Minibinder design against an IrrE N-terminal-like domain protein

A loop glutamate places a negative charge beside the largely hydrophobic strands and helix at this binding site. The target is an IrrE N-terminal-like domain-containing protein from Desulfallaceae, possibly one domain of it, and the binder is an 80-residue helical miniprotein. Every structure and binding outcome described here is a computational prediction, not a measurement.

Target sequence: MAERVYQFLINFVANCNISVVYLPLKQITGYDINGLFIHSDIHDSIFIDEDLPLAKKCFVLAHELGHYVLHRRYMNGIWAKSYCLKNNKSWKMRKEAEADRFAYRLLVLVKKLILNGSRRGYRGVYRTYRIAK

Starting binder: MTLEEDKALFRELDANNGPRETSIAILRVAFDIMDRIAAIDDSGDDSDDARRERASLEAREFFWVDALSDVYRRAQEAAQ

Folding the sequences together gives this model.
């Protein structure tokens, strides 16, 4: 199940022209960071800690995709959930909660689509979240 | 460090390294900048000097975000 969910998410992210990059994020940053969303007018990227087990990579992908869908219009910059804990900035913490909720809902939807084998569900995800394919 | 020094550093990193090594260096600098901004915010220092330093750090943060994005935009285009 986790591998099929991962492949679905990777294909979905690729269709959004988002680069997925694997790096030792915890070693690089010194924070317990599992993933980053990086938005600029030039390009969007999702960074995932390369040492995560597959199920956590799936959640990180879904969470960072939440920032792409919901939050990229607010600012260029770096979205990093665990970094926000130190800053205690309530609006960023609310956005992190929104990305978590997005991730949970997306993963439920993707698992249902995989169990039903429906290509129509792919289009439903794009339509539900207002993403051009 | 200044924004012009940042630009010079990025040109050197980009010219001498692949995307992985360049992005590791960029992330280290970006998080150092983010830590410095957080320290100003945590201090409660609202002086003109602190506001000016914070604005300078924010400009440098935006530069490095754009630099990192440019690395992977180019890598994606090269793969096509």
């Amino acid at each position: 199940m986790a591998e099929r969910v991962y492949q679905f998410l990777i294909n979905f992210v690729a269709n959004c022209n988002i680069s997925v990059v694997y790096l030792p994020l915890k070693q690089i940053t010194g924070y317990d960071i599992n993933g980053l969303f990086i938005h600029s007018d030039i390009h969007d990227s999702i960074f995932i800690d390369e040492d995560l087990p597959l199920a956590k990579k799936c959640f990180v992908l879904a969470h960072e995709l939440g920032h792409y869908v919901l939050h990229r219009r607010y600012m260029n910059g770096i979205w990093a959930k665990s970094y926000c804990l130190k800053n205690n900035k309530s609006w960023k913490m609310r956005k992190e909660a929104e990305a978590d909720r997005f991730a949970y809902r997306l993963l439920v939807l993707v698992k249902k689509l995989i169990l039903n084998g429906s290509r129509r569900g792919y289009r439903g995800v794009y339509r539900t979240y207002r993403i051009a394919k | 460090m200044t924004l012009e020094e940042d630009k010079a550093l990025f040109r050197e990193l980009d010219a001498n390294n692949g995307p992985r090594e360049t992005s590791i260096a960029i992330l280290r600098v970006a998080f150092d900048i983010m830590d410095r901004i957080a320290a100003i915010d945590d201090s409660g220092d609202d002086s003109d000097d602190a506001r000016r330093e914070r604005a300078s750090l924010e400009a440098r943060e935006f530069f490095w975000v754009d630099a990192l994005s440019d690395v992977y935009r180019r890598a994606q285009e090269a793969a096509q």

The binder meets the target with its second and third helices. On the second, Arg20 reaches that glutamate, Glu50, while Phe31 sits among target Thr29, Tyr31, Ile33, Leu36 and Tyr83. The third lies across target strands and the loop around Gly77. Each round alters the binder and compares it with the reference, the best design so far.

Round 1. The change is p.Val65Leu, on the third helix, where valine rests against target Gly77 and Ile78. It is predicted to make the binder far less sticky toward the target. Leucine keeps Gly77 but trades Ile78 for Ile38. Elsewhere, binder Leu27 loses target Phe47, and binder Gln76 gains a hydrogen bond to target His43. The longer side chain may fit poorly here and shift the helices. The reference stays.

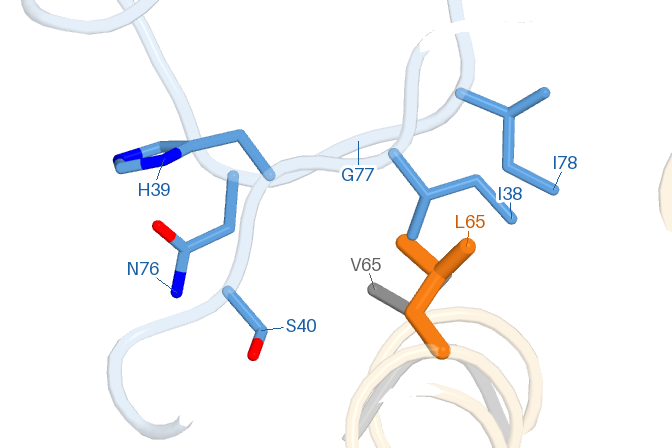
The p.Val65Leu change, with the old side chain gray, the new one orange, and target residues including Ile38, Gly77 and Ile78 blue. Dashes in these pictures mark polar contacts in a single prediction; the text follows the consensus of the predictions, so the two can differ.

Round 2. The change p.Arg20Leu replaces a second-helix arginine that forms a salt bridge with target Glu50, hydrogen-bonds to the Tyr22 backbone and lies against Leu23. When it enters the reference, predicted binding declines sharply. The variant cannot be placed reliably on the target, so its contacts are unknown. Leucine has neither a charge nor a side-chain hydrogen-bond donor, which probably costs the binder an anchor. Arginine stays.

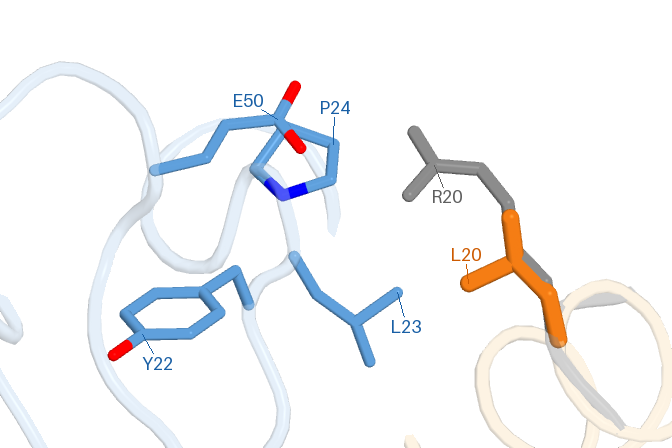
The p.Arg20Leu variant overlaid on the reference pose, beside target Tyr22, Leu23, Pro24 and Glu50.

Round 3. Here the subject is p.Tyr72Val, at a third-helix tyrosine touching target Val21 and Phe47. Predicted binding improves. Valine keeps both partners and adds His43. Binder Ser69 and Asp70 now meet target Ile42 as Arg73 leaves it, and binder Leu27 reaches target Ile28. A compact hydrophobic side chain may let the helix settle better against the strands. This design becomes the reference.

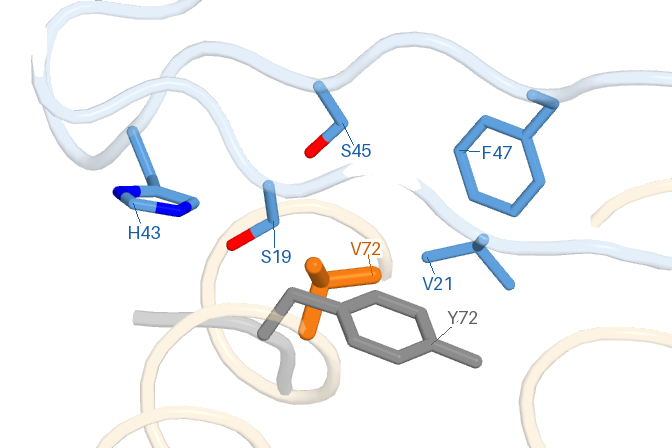
The p.Tyr72Val change beside target Val21, His43 and Phe47.

Round 4. The changes p.Ala30Leu and p.Asp70Gln come together. Ala30, on the second helix, only grazes target Ile78, and Asp70, on the third, rests on Ile42. The pair renders the modelled binder stickier. Leu30 finds no consistent partner, and Gln70 stays on Ile42. Binder Asp41 loses its salt bridge to target Lys89, and binder Ser69 loses His43. These contacts do not explain the gain, and neither change can be credited alone. Both pass into the reference.

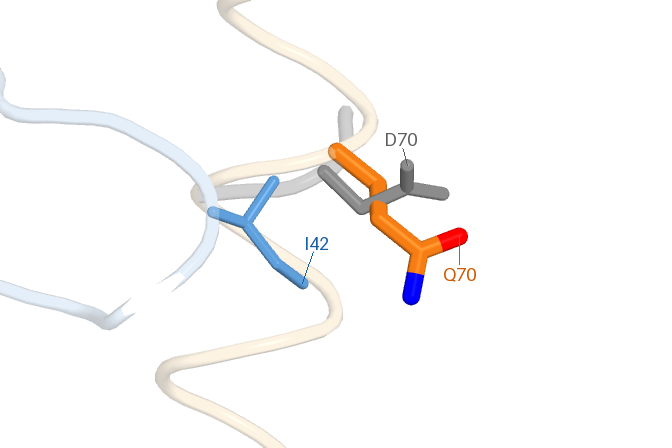
The p.Asp70Gln change beside target Ile42.

Round 5. The change p.Asp42Glu lengthens an acidic second-helix residue that has no regular contact with the target. With it in place, predicted binding holds steady. Glutamate finds no lasting partner either, so extending the same charge apparently matters little here. The reference keeps aspartate.

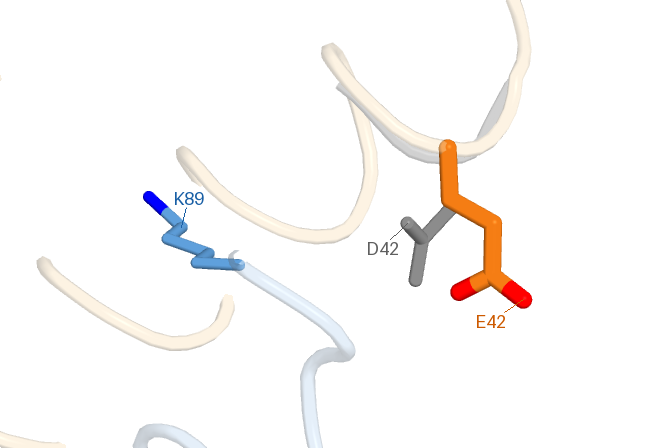
The p.Asp42Glu change, shown with target Lys89.

Round 6. This round concerns p.Arg28Lys, where the second-helix arginine lies against Ile28 on the target's helix. Binding is expected to stay about the same. Lysine keeps that contact, probably because it too offers a long hydrocarbon stem ending in a positive charge. The change is not carried forward.

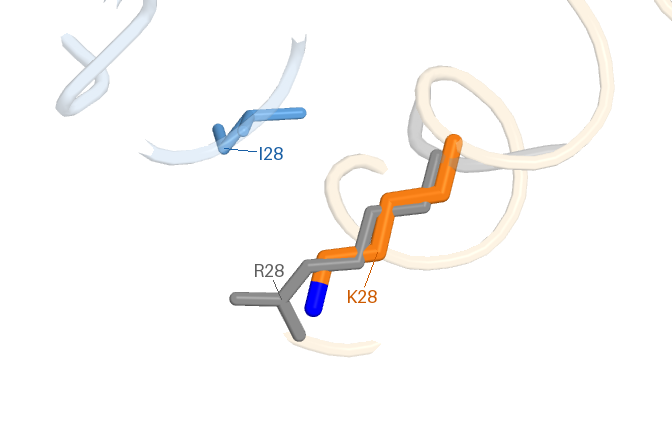
The p.Arg28Lys change beside target Ile28.

Round 7. The changes are p.Arg28Asn and p.Arg54Asn. Arg28 touches target Ile28, while Arg54, on the third helix, has no stable partner in the reference. Together they leave the binder less sticky in the prediction. Asn28 only brushes Ile28 and Asn54 stays unengaged, although binder Asp41 regains target Lys89. Reduced packing from the short, polar Asn28 is a plausible cause, but the pairing leaves this unproven. Both are dropped.

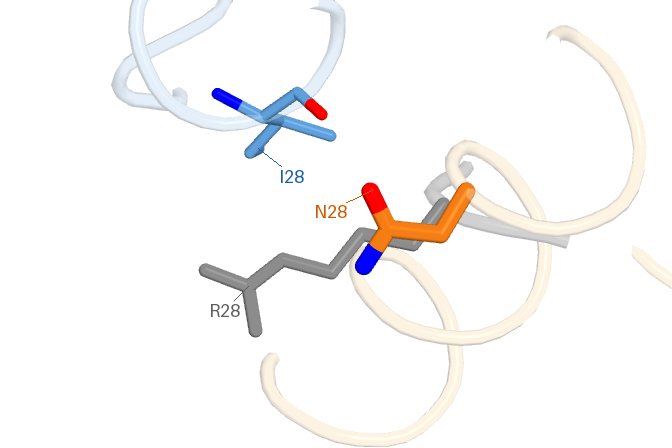
The p.Arg28Asn change beside target Ile28.

Round 8. The change p.Met34Ile affects a second-helix methionine that touches target Tyr83 in the starting design but makes no steady contact in the reference. Once it is introduced, computed binding stays level. Isoleucine also lacks a consistent partner, suggesting that this position bears little of the interface. Methionine remains.

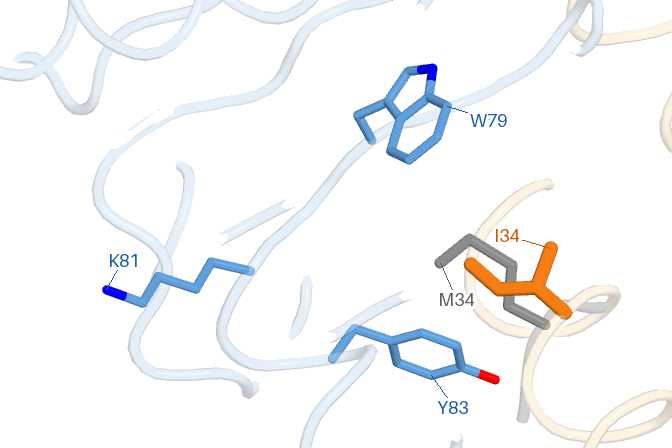
The p.Met34Ile change, shown with target Trp79, Lys81 and Tyr83.

Round 9. Under examination is p.Arg20Phe, at the arginine that engages target Tyr22, Leu23 and Glu50. Predicted binding worsens greatly. The ring packs against Leu23, but the backbone hydrogen bond and the salt bridge disappear. Hydrophobic contact alone seems unable to replace those polar links. The reference is unchanged.

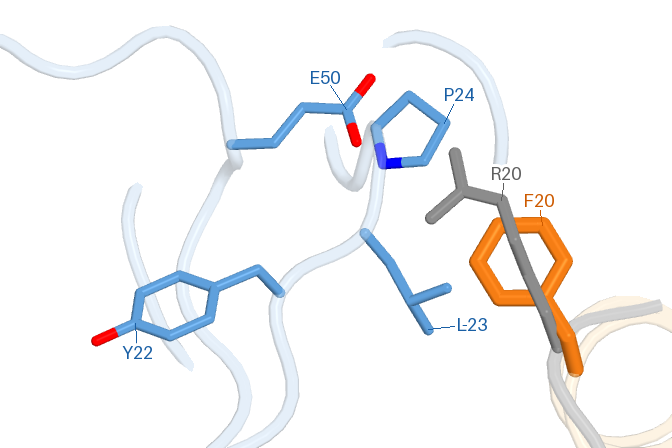
The p.Arg20Phe change beside target Tyr22, Leu23, Pro24 and Glu50.

Round 10. The change p.Arg54His alters the third-helix arginine that has no regular target partner. It makes the binder no more or less sticky in the model. Histidine is similarly unengaged. The salt bridge from binder Asp41 to target Lys89 returns without evident benefit, so it probably contributes little. Arg54 stays.

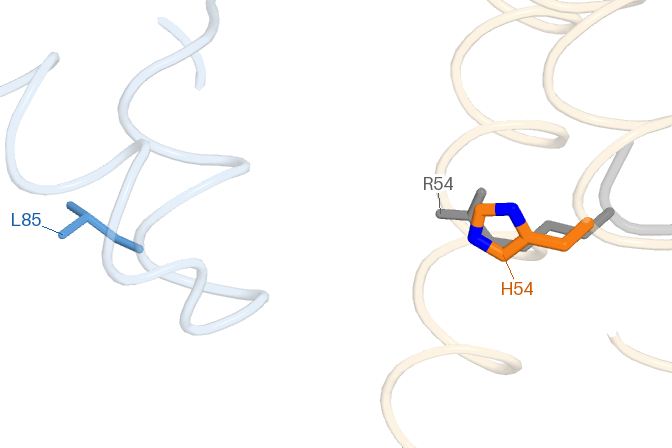
The p.Arg54His change, shown with target Leu85.

Round 11. The change p.Arg20Ile puts a branched side chain where arginine meets target Glu50, Leu23 and the Tyr22 backbone. With this substitution, predicted binding declines steeply. Isoleucine retains only Leu23, and a regained contact between binder Val72 and target His43 does not compensate. All three hydrophobic replacements fare much worse, which points to arginine's polar tip, though its charge and hydrogen bonding are not tested separately. Arginine is kept.

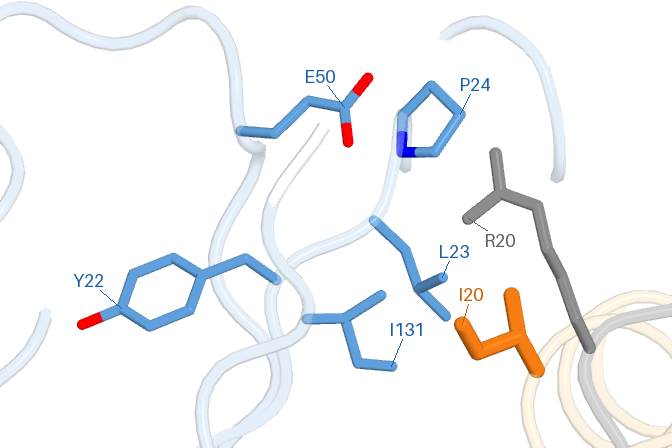
The p.Arg20Ile change beside target Tyr22, Leu23, Pro24 and Glu50.

Round 12. This round pairs p.Arg28Glu with p.Ala38Arg, both on the second helix. Arg28 lies on target Ile28, and Ala38 has no consistent contact. Computed binding worsens. Arg38 gains a hydrogen bond to target Tyr31, but Glu28 scarcely reaches Ile28. As in round 7, thinner contact at position 28 accompanies the decline, although the companion change could also be responsible. Neither is kept.

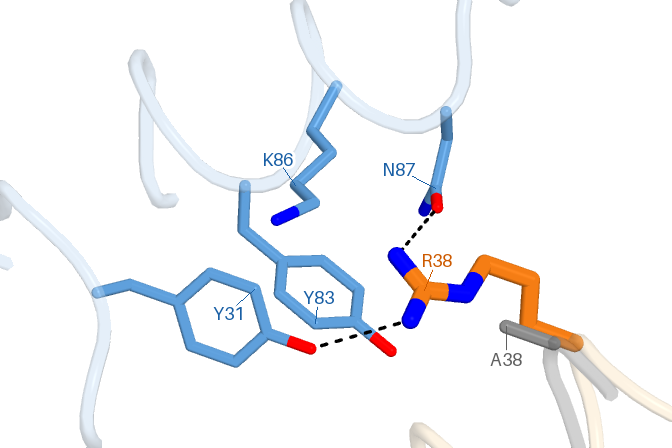
The p.Ala38Arg change, shown with target Tyr31, Tyr83, Lys86 and Asn87.

Round 13. The change p.Arg54Ala trims the unpartnered third-helix arginine to a methyl group. The modelled binder is about as sticky as before. Alanine makes no lasting contact, while binder Val72 again touches target His43. Since histidine and alanine are both tolerated at position 54, the decline in round 7 more likely comes from position 28. The reference stands.

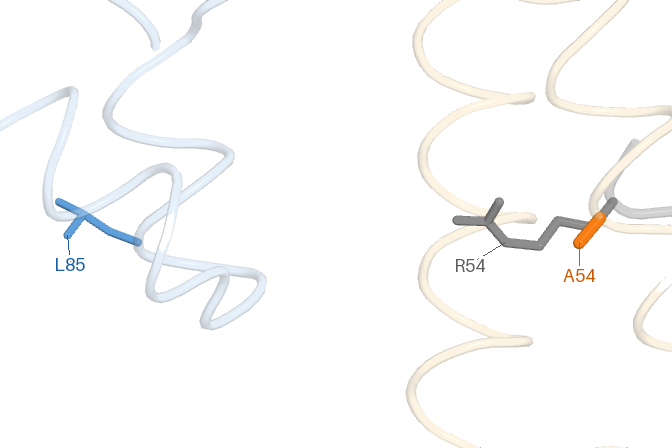
The p.Arg54Ala change, shown with target Leu85.

Round 14. The change p.Met34Leu replaces the second-helix methionine, which lacks a steady partner in the reference. When leucine is introduced, predicted binding holds. It packs against target Tyr83 and forms a backbone hydrogen bond with it, yet does no better than methionine or isoleucine. These contacts apparently add little, and the change is left out.

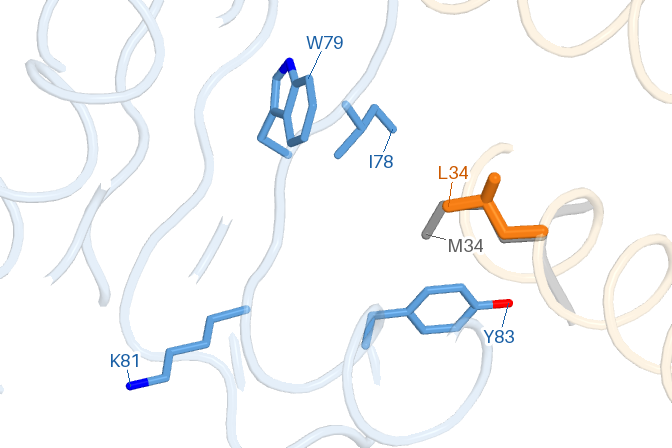
The p.Met34Leu change, shown with target Ile78, Trp79, Lys81 and Tyr83.

Round 15. Attention turns to p.Glu61Tyr, at a third-helix glutamate with no regular target contact. Binding is predicted to improve. Tyrosine packs against target Gly77, Ile78 and Leu85 and hydrogen-bonds to the Ile78 backbone, while neighbouring binder Phe62 gains target Asn76. A ring with a polar tip likely suits this loop, which offers both hydrophobic surface and accessible backbone. This design becomes the reference.

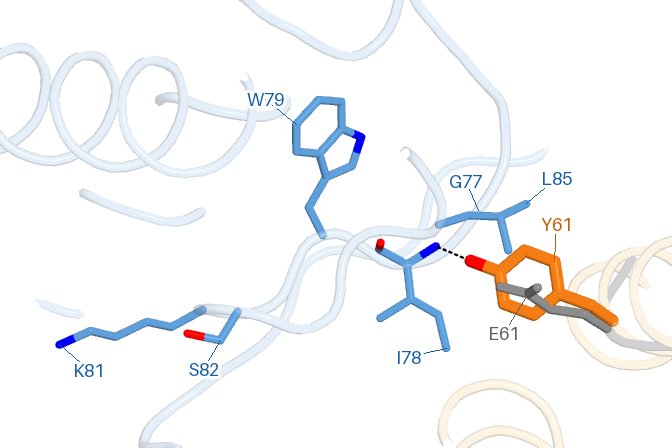
The p.Glu61Tyr change beside target Gly77, Ile78 and Leu85.

Round 16. The changes are p.Asp35Met and p.Asp66Phe. Asp35, on the second helix, touches and hydrogen-bonds to target Tyr31, while Asp66, on the third, rests on Ile42. The pair leaves predicted stickiness about the same. Met35 keeps the packing but loses the hydrogen bond, and Phe66 stays on Ile42. Both positions may be tolerant, or a gain at one may offset a loss at the other. Neither change is adopted.

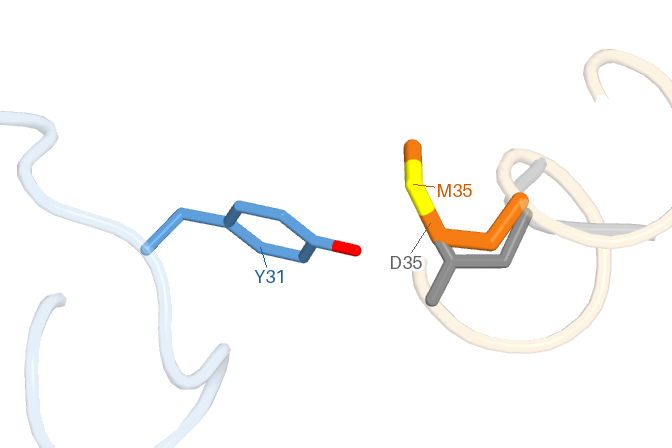
The p.Asp35Met change beside target Tyr31.

The best design is the one from round 15, carrying p.Ala30Leu, p.Glu61Tyr, p.Asp70Gln and p.Tyr72Val. It is predicted to bind far better than the starting design, with a confidently modelled interface in which Leu30 now reaches target Ile78.

Final binder: MTLEEDKALFRELDANNGPRETSIAILRVLFDIMDRIAAIDDSGDDSDDARRERASLEARYFFWVDALSQVVRRAQEAAQ

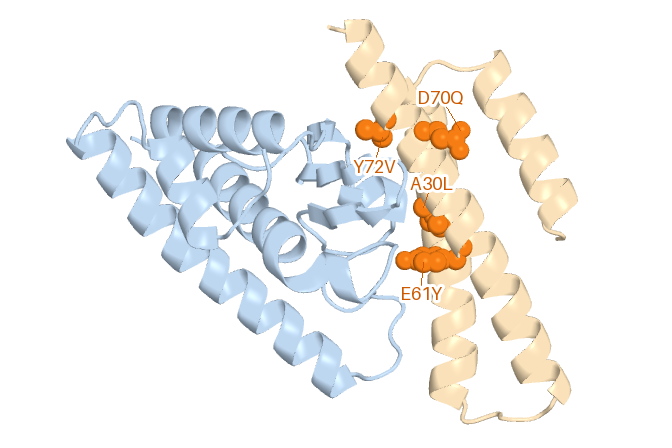
The whole final complex, with the target pale blue, the binder pale orange, and side chains that differ from the start as orange spheres.

The predictions favor a binder that combines a polar anchor with well-fitted hydrophobic packing. Binder position 20 calls for arginine, reaching target Glu50 and the Tyr22 backbone. Position 61 benefits from tyrosine against the Gly77, Ile78 and Leu85 loop. Compact valine is preferred to leucine at 65, beside target Gly77, and to tyrosine at 72, over target Val21. Position 28 appears to suit a long, positive side chain, arginine or lysine, along target Ile28. Leu30 and Gln70 are supported only as a pair.

Binder Ile24, Leu27, Phe31 and Leu68 supply further hydrophobic packing, and Ser69 hydrogen-bonds to target Ser40, but none is varied, so their importance is inferred from the structures alone. Positions 34, 42 and 54 accept the single changes tried without predicted gain. The models argue most strongly against hydrophobic replacements at 20 and leucine at 65, and more tentatively against asparagine or glutamate at 28.